Side-chain preferences at a nanobody interface with a DUF4377 protein

An asparagine in a loop of the target, a DUF4377 domain-containing protein from Flavobacteriaceae, is approached by all three complementarity-determining regions (CDRs) of the starting nanobody. All structures here are computed, and whether a change strengthens, weakens or maintains binding is likewise calculated rather than measured.

Target sequence: MKNAILLLLAALIFSCSATDESITSEEVDLAVDHYKTTSAYNGTAFVIYENGSLGDENARVYGQIDNFNFEPGYTYSLRATKTTTENAGTNTKTIRYKATSMDSRQAVRPDAEFRIPMIKFINGRGMATFIRRQADSTFILGNEIPFKCNYFCPDLDRAIEQKNEVTGIFKHGPDGSYLLMSLLD

Starting nanobody: EVQLVESGGGLVQPGGSLRLSCTTSTSISGFDVLGWYRQAPGKQRELVASISFYGVTKYADSMKGRFTISRDNARNTVFLEMNNLTTEDTAVYYCNARPEGPNGGYEVYWGQGTQVTVSS

The two are predicted to dock like this:
């Protein structure tokens, strides 16, 4: 009698209400690329690969990492807590990373090139620009990272004015800045 | 609202070829990754091929060399060319699009699917 009542109460408790929100946490290994890219949500974002997927451009995610001291020009291996919040009622998903340790870092070649979209279409928002001129030879990326526009400064002005999609090929410059090496499309 | 519309499915004999198309209602340059998935009866949905914003392709191991994914930004279309089809390729093929989401997440959009049937 008492054990049967306790089992029924436990079953009722487990089958009680469900929430629209699901929060999970797990430990993951992250590889973080040596540069930051543009982000529709934060201006800039880290380029992140989970669990040994470094270099797989189809597996990368763009995001923020709490408790992480980033230096441009290094790839990083981190241990991190990944917290995923899903809300079925709003059909939304949020992922947060918090670094728990840095396992290693490796400098890239000084001439390593990387691609960053500077003007791109954002679903729900339209064509958006992530660059702004600061001076005769410099722009700022995502309100954070200055870059020298070199011979492309007029092309960037025109692309902003006309809302043309543009992606740049960059390399690392001094003091965490970038150097624009060429334009795509 | 983003919409993905697949076409090009149908009945084909073993060894045959098909080209699938997926047209998006918005610019495909607004997605970080576009791809094709398939689901055979009684099986889970699986990745076939994907293509990044920059045009970098990825294929499931069993499709490599037989299938080709490509994109045409001007037409807002992603393609899957399928060659040397076998009965094991019979499935519903789904277009998939992933834009950037908040804080390292993403949103996923699916098409309605197009049936591919490989039968003699």
């Amino acid at each position: 009698m008492k054990n049967a009542i306790l089992l029924l109460l436990a079953a009722l408790i487990f089958s009680c209400s469900a929430t629209d929100e699901s929060i999970t946490s797990e430990e993951v290994d992250l590889a973080v690329d040596h540069y930051k890219t543009t982000s529709a949500y934060n201006g800039t974002a880290f380029v992140i690969y989970e669990n040994g997927s470094l270099g797989d451009e189809n597996a990368r995610v763009y995001g923020q990492i709490d408790n992480f001291n980033f230096e441009p020009g290094y790839t990083y291996s981190l241990r991190a807590t990944k917290t995923t919040t899903e809300n079925a009622g709003t059909n939304t998903k949020t992922i947060r990373y918090k670094a728990t340790s840095m396992d290693s870092r490796q400098a890239v070649r000084p001439d390593a090139e990387f691609r960053i979209p500077m003007i791109k279409f954002i679903n729900g928002r339209g064509m958006a620009t992530f660059i702004r001129r600061q001076a005769d030879s410099t722009f700022i990326l995502g309100n954070e990272i200055p870059f020298k526009c070199n011979y492309f400064c007029p092309d960037l002005d025109r692309a902003i004015e006309q809302k043309n999609e543009v992606t740049g090929i960059f390399k690392h410059g001094p003091d965490g800045s970038y150097l624009l090496m060429s334009l795509l499309d | 609202e983003v919409q993905l519309v697949e076409s090009g499915g149908g009945l084909v004999q073993p060894g045959g070829s098909l080209r699938l198309s997926c047209t998006t209602s918005t610019s495909i340059s607004g997605f970080d990754v576009l791809g094709w998935y398939r689901q055979a009866p009684g099986k889970q949905r699986e990745l076939v091929a994907s293509i990044s914003f920059y045009g970098v392709t990825k294929y499931a191991d069993s499709m490599k060399g037989r299938f080709t994914i490509s994109r045409d930004n001007a037409r807002n279309t992603v393609f899957l060319e399928m060659n040397n089809l076998t009965t094991e390729d019979t499935a519903v093929y789904y277009c998939n699009a992933r834009p950037e989401g908040p804080n390292g997440g993403y949103e996923v959009y699916w098409g309605q699917g197009t049936q591919v049937t490989v039968s003699s």

Numbering runs sequentially along each chain and follows no antibody scheme. The asparagine is target N58, and with its neighbours D56 and E57 it receives much of CDR2. CDR1 lies against target F121, N123 and E165, while CDR3 reaches from target S39 and Y41 to the strand bearing T94. Each step makes substitutions in the best nanobody so far, called the reference, and is compared with it.

The first step, Y54->F in CDR2, gives a better predicted binder. The ring still packs against target E57 and R115 and now also meets P117, while binder R98 gains a hydrogen bond to the backbone of target R60. Removing the hydroxyl probably lets the ring settle more closely against the nonpolar proline. This design becomes the reference.

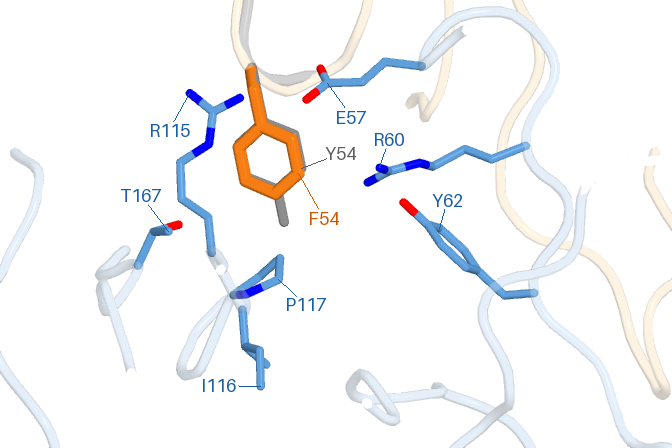
Y54->F beside target E57, R115 and P117, with the old side chain gray, the new one orange and target residues blue. These views use one predicted model apiece and draw its polar contacts as dashes; the text goes by what most predictions agree on, which may be fewer bonds.

With G30->D in CDR1, the nanobody is a much poorer predicted binder. Glycine makes a backbone hydrogen bond to target N123, whereas aspartate packs against I122 and N123 and also hydrogen-bonds to the latter. These added contacts do not explain the loss, though a charge may be costly so close to a partly hydrophobic surface.

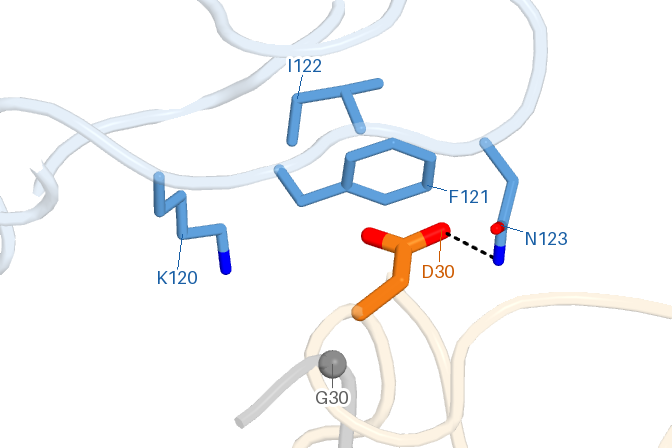
G30->D with target K120, F121, I122 and N123.

Pairing T26->E in CDR1 with R98->F in CDR3 produces a much poorer predicted binder. Glutamate stays against target F121 but trades threonine's hydrogen bond to N123 for one to the G124 backbone. Phenylalanine cannot make arginine's bond to the target R60 backbone and finds no stable partner. The pose shifts, and either substitution could be responsible.

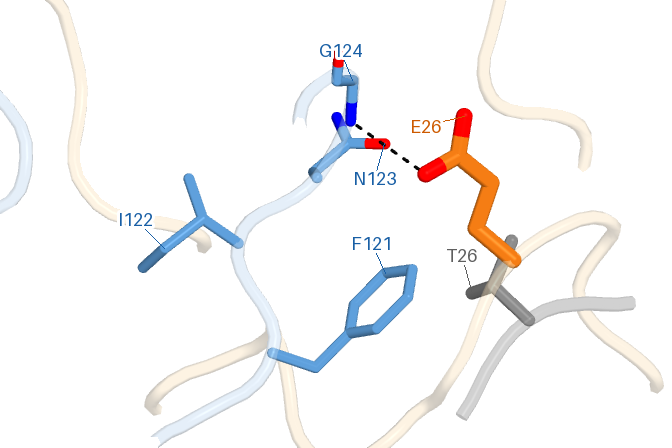
T26->E with target F121, N123 and G124.

P102->M and G105->W, both in CDR3, make a far poorer predicted binder. Methionine keeps proline's contact with target Y41 and adds S39, and tryptophan reaches T92, where glycine only grazes K93 and I95. However, binder E100 loses its packing on target Y41, and binder N103 leaves T94. The larger side chains may disturb the loop, as may the loss of proline's rigidity.

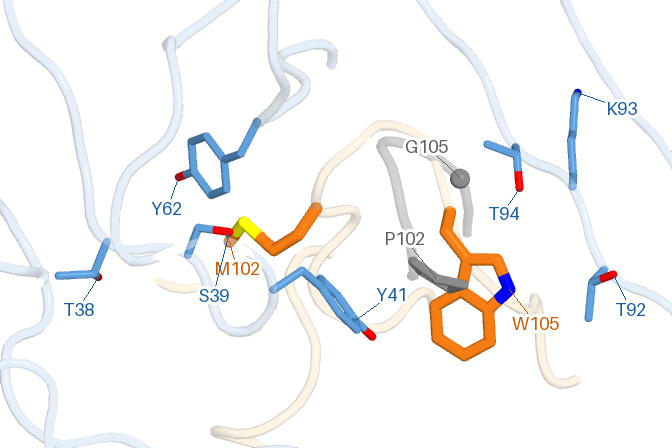
P102->M and G105->W near target S39, Y41 and T92, with the old binder laid onto the new pose.

A much poorer predicted binder results from F31->M in CDR1 together with Y106->E in CDR3. In the reference, F31 rests on target N123 and Y106 on I95. The variant cannot be placed reliably, so its contacts are unknown. Two aromatic rings disappear at once, and glutamate is an unlikely partner for isoleucine, but the effects cannot be separated.

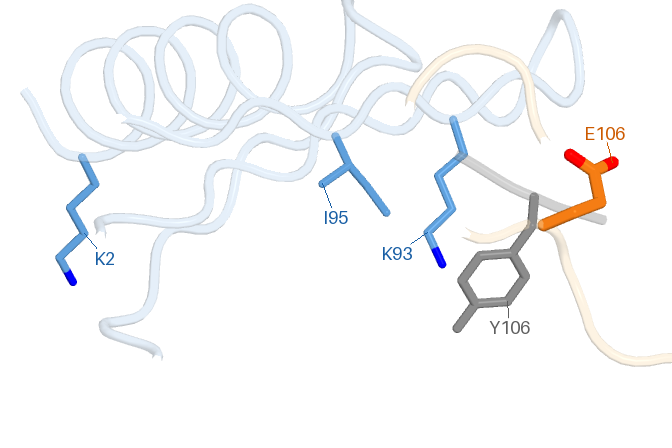
Y106->E with target K93 and I95.

G104->R in CDR3 is enough by itself to give a much poorer predicted binder. The glycine lies lightly against target V61, Y62, G63 and I95. Arginine holds no lasting contact, and the nanobody moves on the target. This suggests that the loop passes too close to the surface here to admit a large side chain.

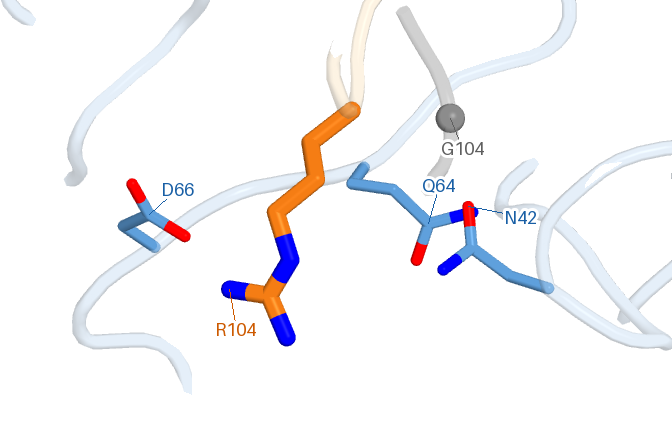
G104->R with target N42, Q64 and D66, the old binder laid onto the new pose.

The design combining F54->Y with G105->H is a poorer predicted binder. Tyrosine keeps target E57 and R115, but both it and binder F53 lose contact with P117. Histidine only brushes target K93 and T94. The result agrees with the first step, although histidine may share the cost.

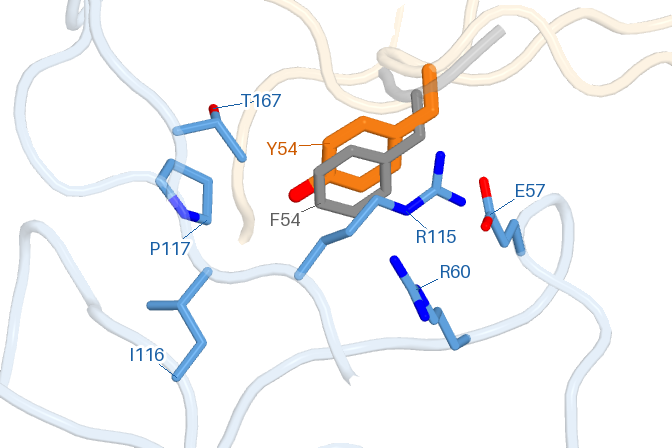
F54->Y with target E57, R115 and P117.

R98->N with G105->S, both in CDR3, yields a comparable predicted binder, and the reference stays. Asparagine gives up the bond to the target R60 backbone and merely grazes V61, while serine sits loosely near T94, I95 and R96. In CDR1, D32 gains a salt bridge to target R60 and a hydrogen bond to Y62, but S29 and G30 lose their bonds to E165 and N123. These changes may offset one another, and arginine appears dispensable in this combination.

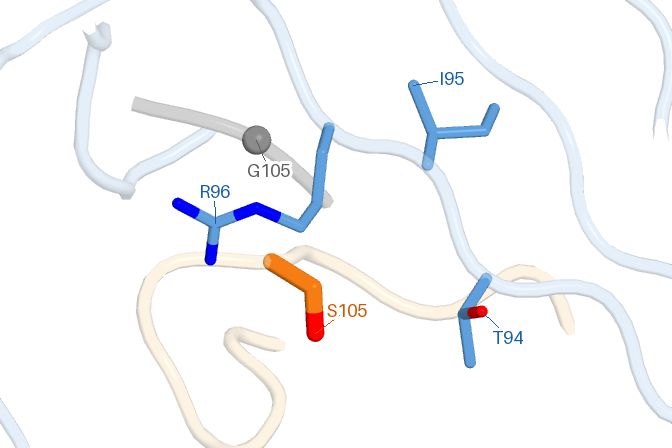
G105->S beside target T94, I95 and R96, with the old binder laid onto the new pose.

Introducing G30->S in CDR1 and V108->F in CDR3 makes the nanobody a better predicted binder. Serine packs on target F121 in place of glycine's backbone bond to N123, and binder G104 gains a backbone-to-backbone hydrogen bond with target Y62. Neither residue at position 108 engages the target steadily, so any benefit there may be indirect. Small, neutral serine plausibly fits where aspartate does not, though the credit cannot be divided. Both substitutions enter the reference.

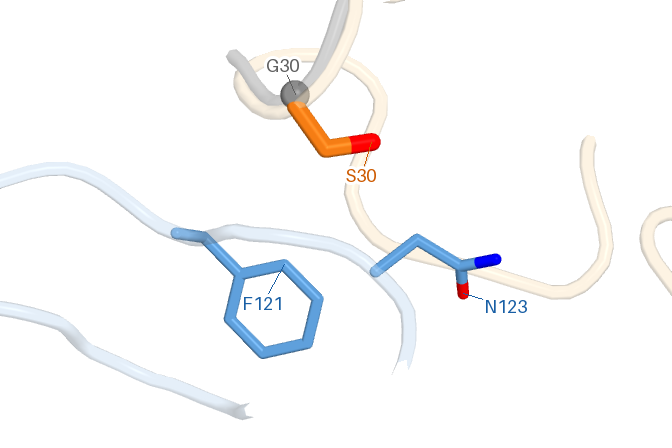
G30->S with target F121 and N123.

After T26->N and F54->L, the design is a much poorer predicted binder and has no dependable pose. In the reference, T26 packs on and hydrogen-bonds to target N123, and F54 now spans E57, R115, P117 and T167. Leucine keeps the hydrophobicity but lacks the broad ring face, and asparagine changes the geometry available for hydrogen bonding. Either could matter.

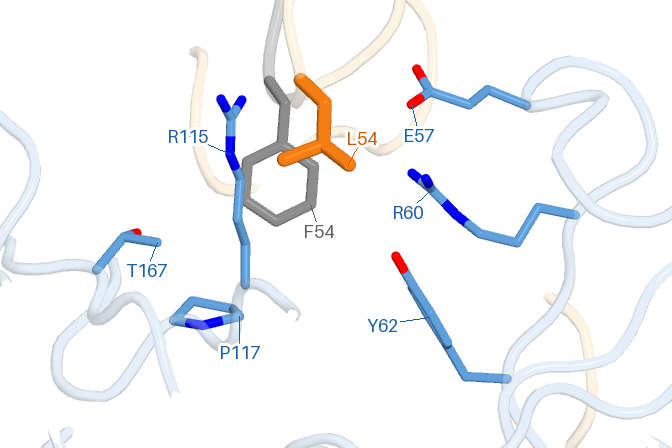
F54->L with target E57, R115, P117 and T167.

K58->P in CDR2 and F108->W in CDR3 together give a far poorer predicted binder, for which no trustworthy complex emerges. Binder K58 forms a salt bridge with target D56 and lies against target N58, whereas F108 has no steady partner. Proline removes the charge and could distort the backbone, but a cost from the bulkier tryptophan is not excluded.

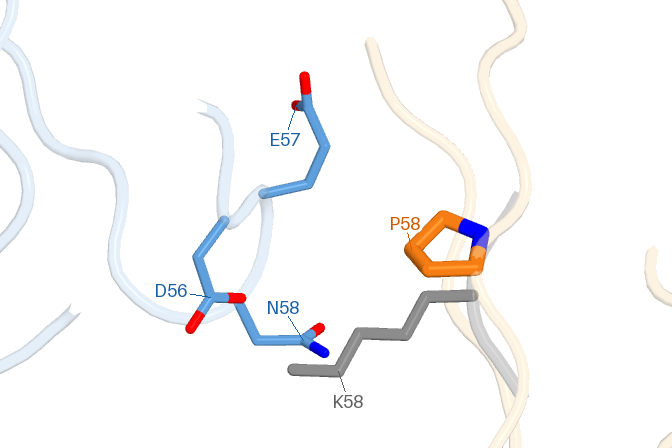
Binder K58->P with target D56, E57 and N58.

The single substitution G104->N leaves a much poorer predicted binder. Glycine's backbone bond to target Y62 disappears, and asparagine makes only glancing contacts. Although some polar contacts form elsewhere, binder I51 and S52 lose their backbone bonds to target N58, and binder D32 loses a salt bridge to K120. Taken with the arginine result, this implies that position 104 needs glycine's small size or backbone freedom.

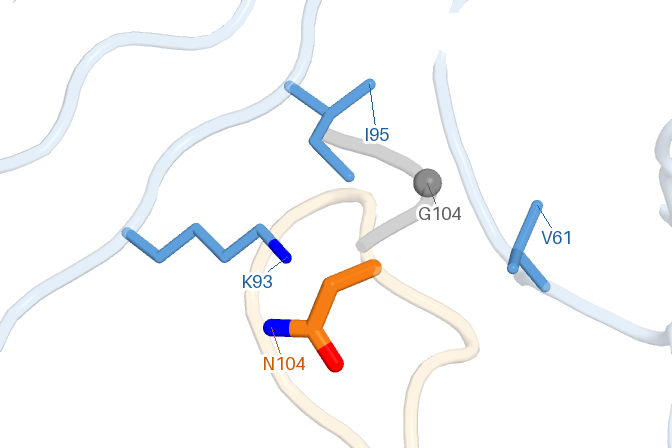
G104->N near target V61, K93 and I95, with the old binder laid onto the new pose.

Changing CDR2 twice, with F54->T and K58->H, results in a much poorer predicted binder whose placement is uncertain. Threonine is probably too short to cover the patch from target E57 to P117, and histidine, being mostly uncharged, is a weak substitute for lysine opposite D56. Their separate costs are unknown.

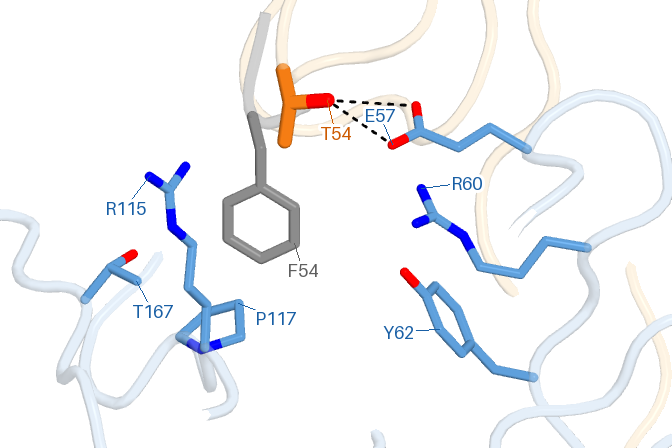
F54->T with target E57, R115, P117 and T167.

The nanobody carrying S29->R in CDR1 and V56->A in CDR2 is a better predicted binder. Arginine replaces serine's hydrogen bond to target E165 with packing and a salt bridge, and binder S30 adds contact with N123. Alanine preserves valine's packing on target E57 and its backbone bond to N58, though binder K58 no longer packs on D56. The new charge pair is a likely contributor, but alanine may also help. Both are carried into the reference.

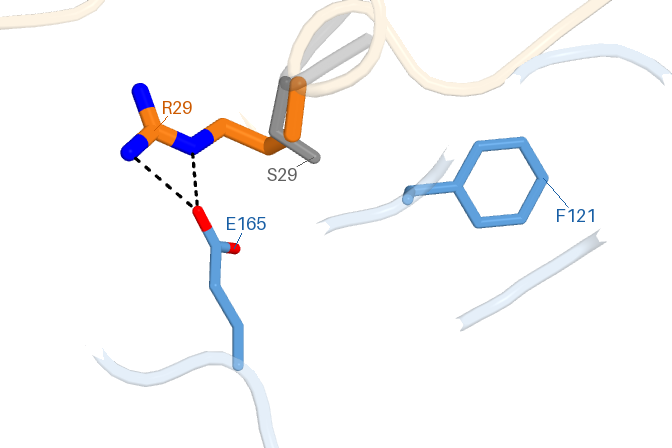
S29->R with target F121 and E165.

R29->Y gives a poorer predicted binder. Tyrosine still packs on target E165 but cannot form the salt bridge. In addition, binder T26 loses its hold on target N123, and binder D32 its salt bridge to K120. Since this substitution is made alone, it supports the inference that positive charge serves better than bulk at this position.

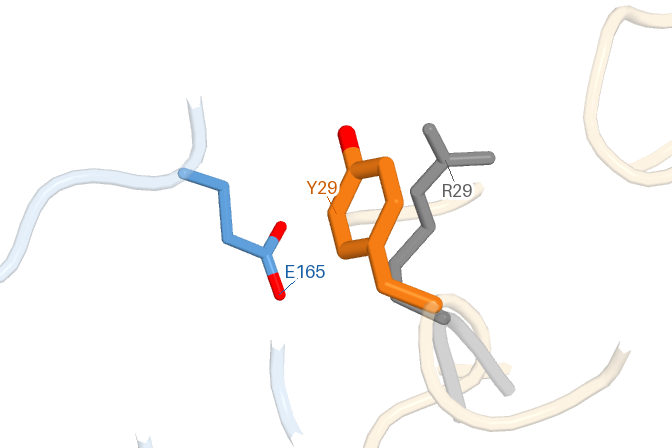
R29->Y with target E165.

A poorer predicted binder comes from the CDR3 pair G105->D and Y109->R. Aspartate packs on target T94, which glycine only skims, and position 109 has no stable contact before or after. Binder P102 leaves target Y41, and binder R98 moves its hydrogen bond from the backbone of target R60 to that of N58. The loop seems to rearrange, through either substitution or both.

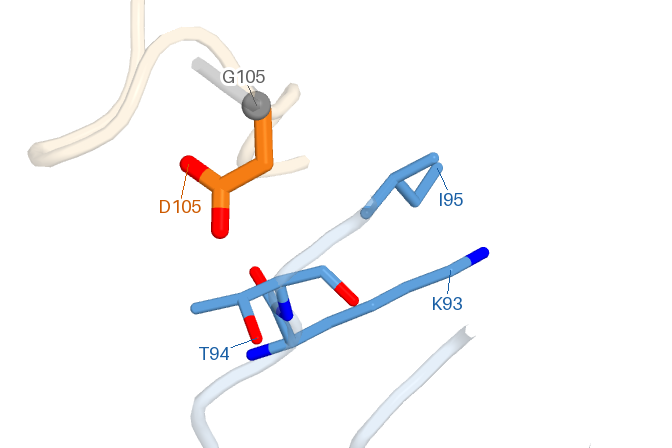
G105->D with target K93, T94 and I95.

V33->D in CDR1 with F54->Y in CDR2 makes a much poorer predicted binder, with no pose reliable enough to interpret. Valine packs on target N58, so aspartate would bring negative charge near the acidic D56 and E57. That may be unfavorable, but the step also restores the tyrosine already seen to fare less well than phenylalanine.

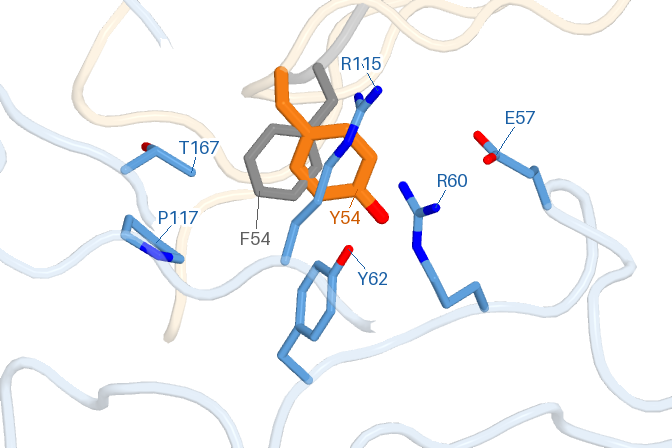
F54->Y with target E57, R115, P117 and T167.

With F54->L and F108->I, the result is a much poorer predicted binder. Leucine retains only target R115, giving up E57, P117 and T167, and binder T26 loses its hydrogen bond to N123. Isoleucine grazes target N91 and K93 just as phenylalanine does. The contacts point toward position 54, although the loss of the ring at 108 could contribute.

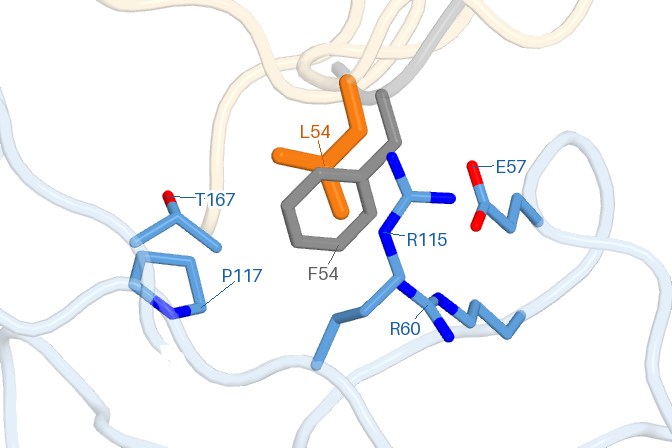
F54->L with target E57, R115, P117 and T167.

The best design overall carries S29->R, G30->S, Y54->F, V56->A and V108->F. It is a much better predicted binder than the starting nanobody, and its interface is modelled with confidence.

Final nanobody: EVQLVESGGGLVQPGGSLRLSCTTSTSIRSFDVLGWYRQAPGKQRELVASISFFGATKYADSMKGRFTISRDNARNTVFLEMNNLTTEDTAVYYCNARPEGPNGGYEFYWGQGTQVTVSS

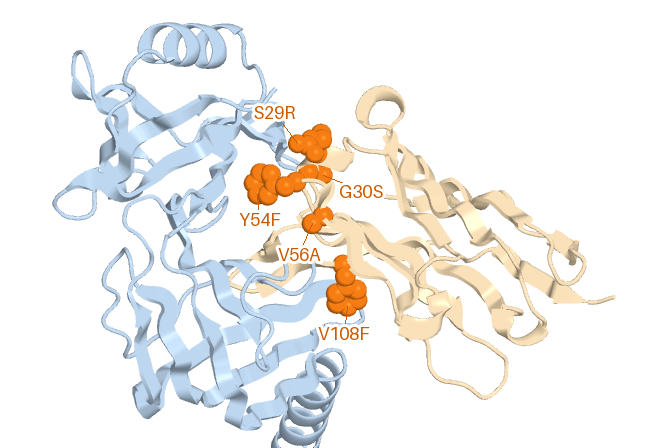
The whole final complex, with the target pale blue, the binder pale orange and side chains that differ from the start as orange spheres.

The predictions favor a binder that holds target E57 and N58 through CDR2, using serines at 50 and 52 and the backbone at 51, 52 and 56, where alanine suffices. Beside these, they favor phenylalanine at 54, spread across target E57, R115, P117 and T167. In the best model, charges pair across the interface: binder R29 with target E165, D32 with K120, and K58 with D56. Small neutral residues, T26 and S30, line the target's F121 and N123 surface. In CDR3, glycine at 104 lets the loop lie close to the target, while E100 and P102 meet the S39 to Y41 segment and Y106 covers V61 and I95.

The clearest things to avoid in these predictions, each tested alone, are aspartate at 30, arginine or asparagine at 104, and tyrosine in place of R29 or F54. Paired substitutions give weaker grounds for avoiding nonaromatic residues at 54, bulky or acidic residues at 105, an acid at 33 or 106, and the loss of lysine at 58. Added contacts alone do not make a better predicted binder, and the models favor side chains that suit their target partners while leaving the neighbouring interactions largely in place.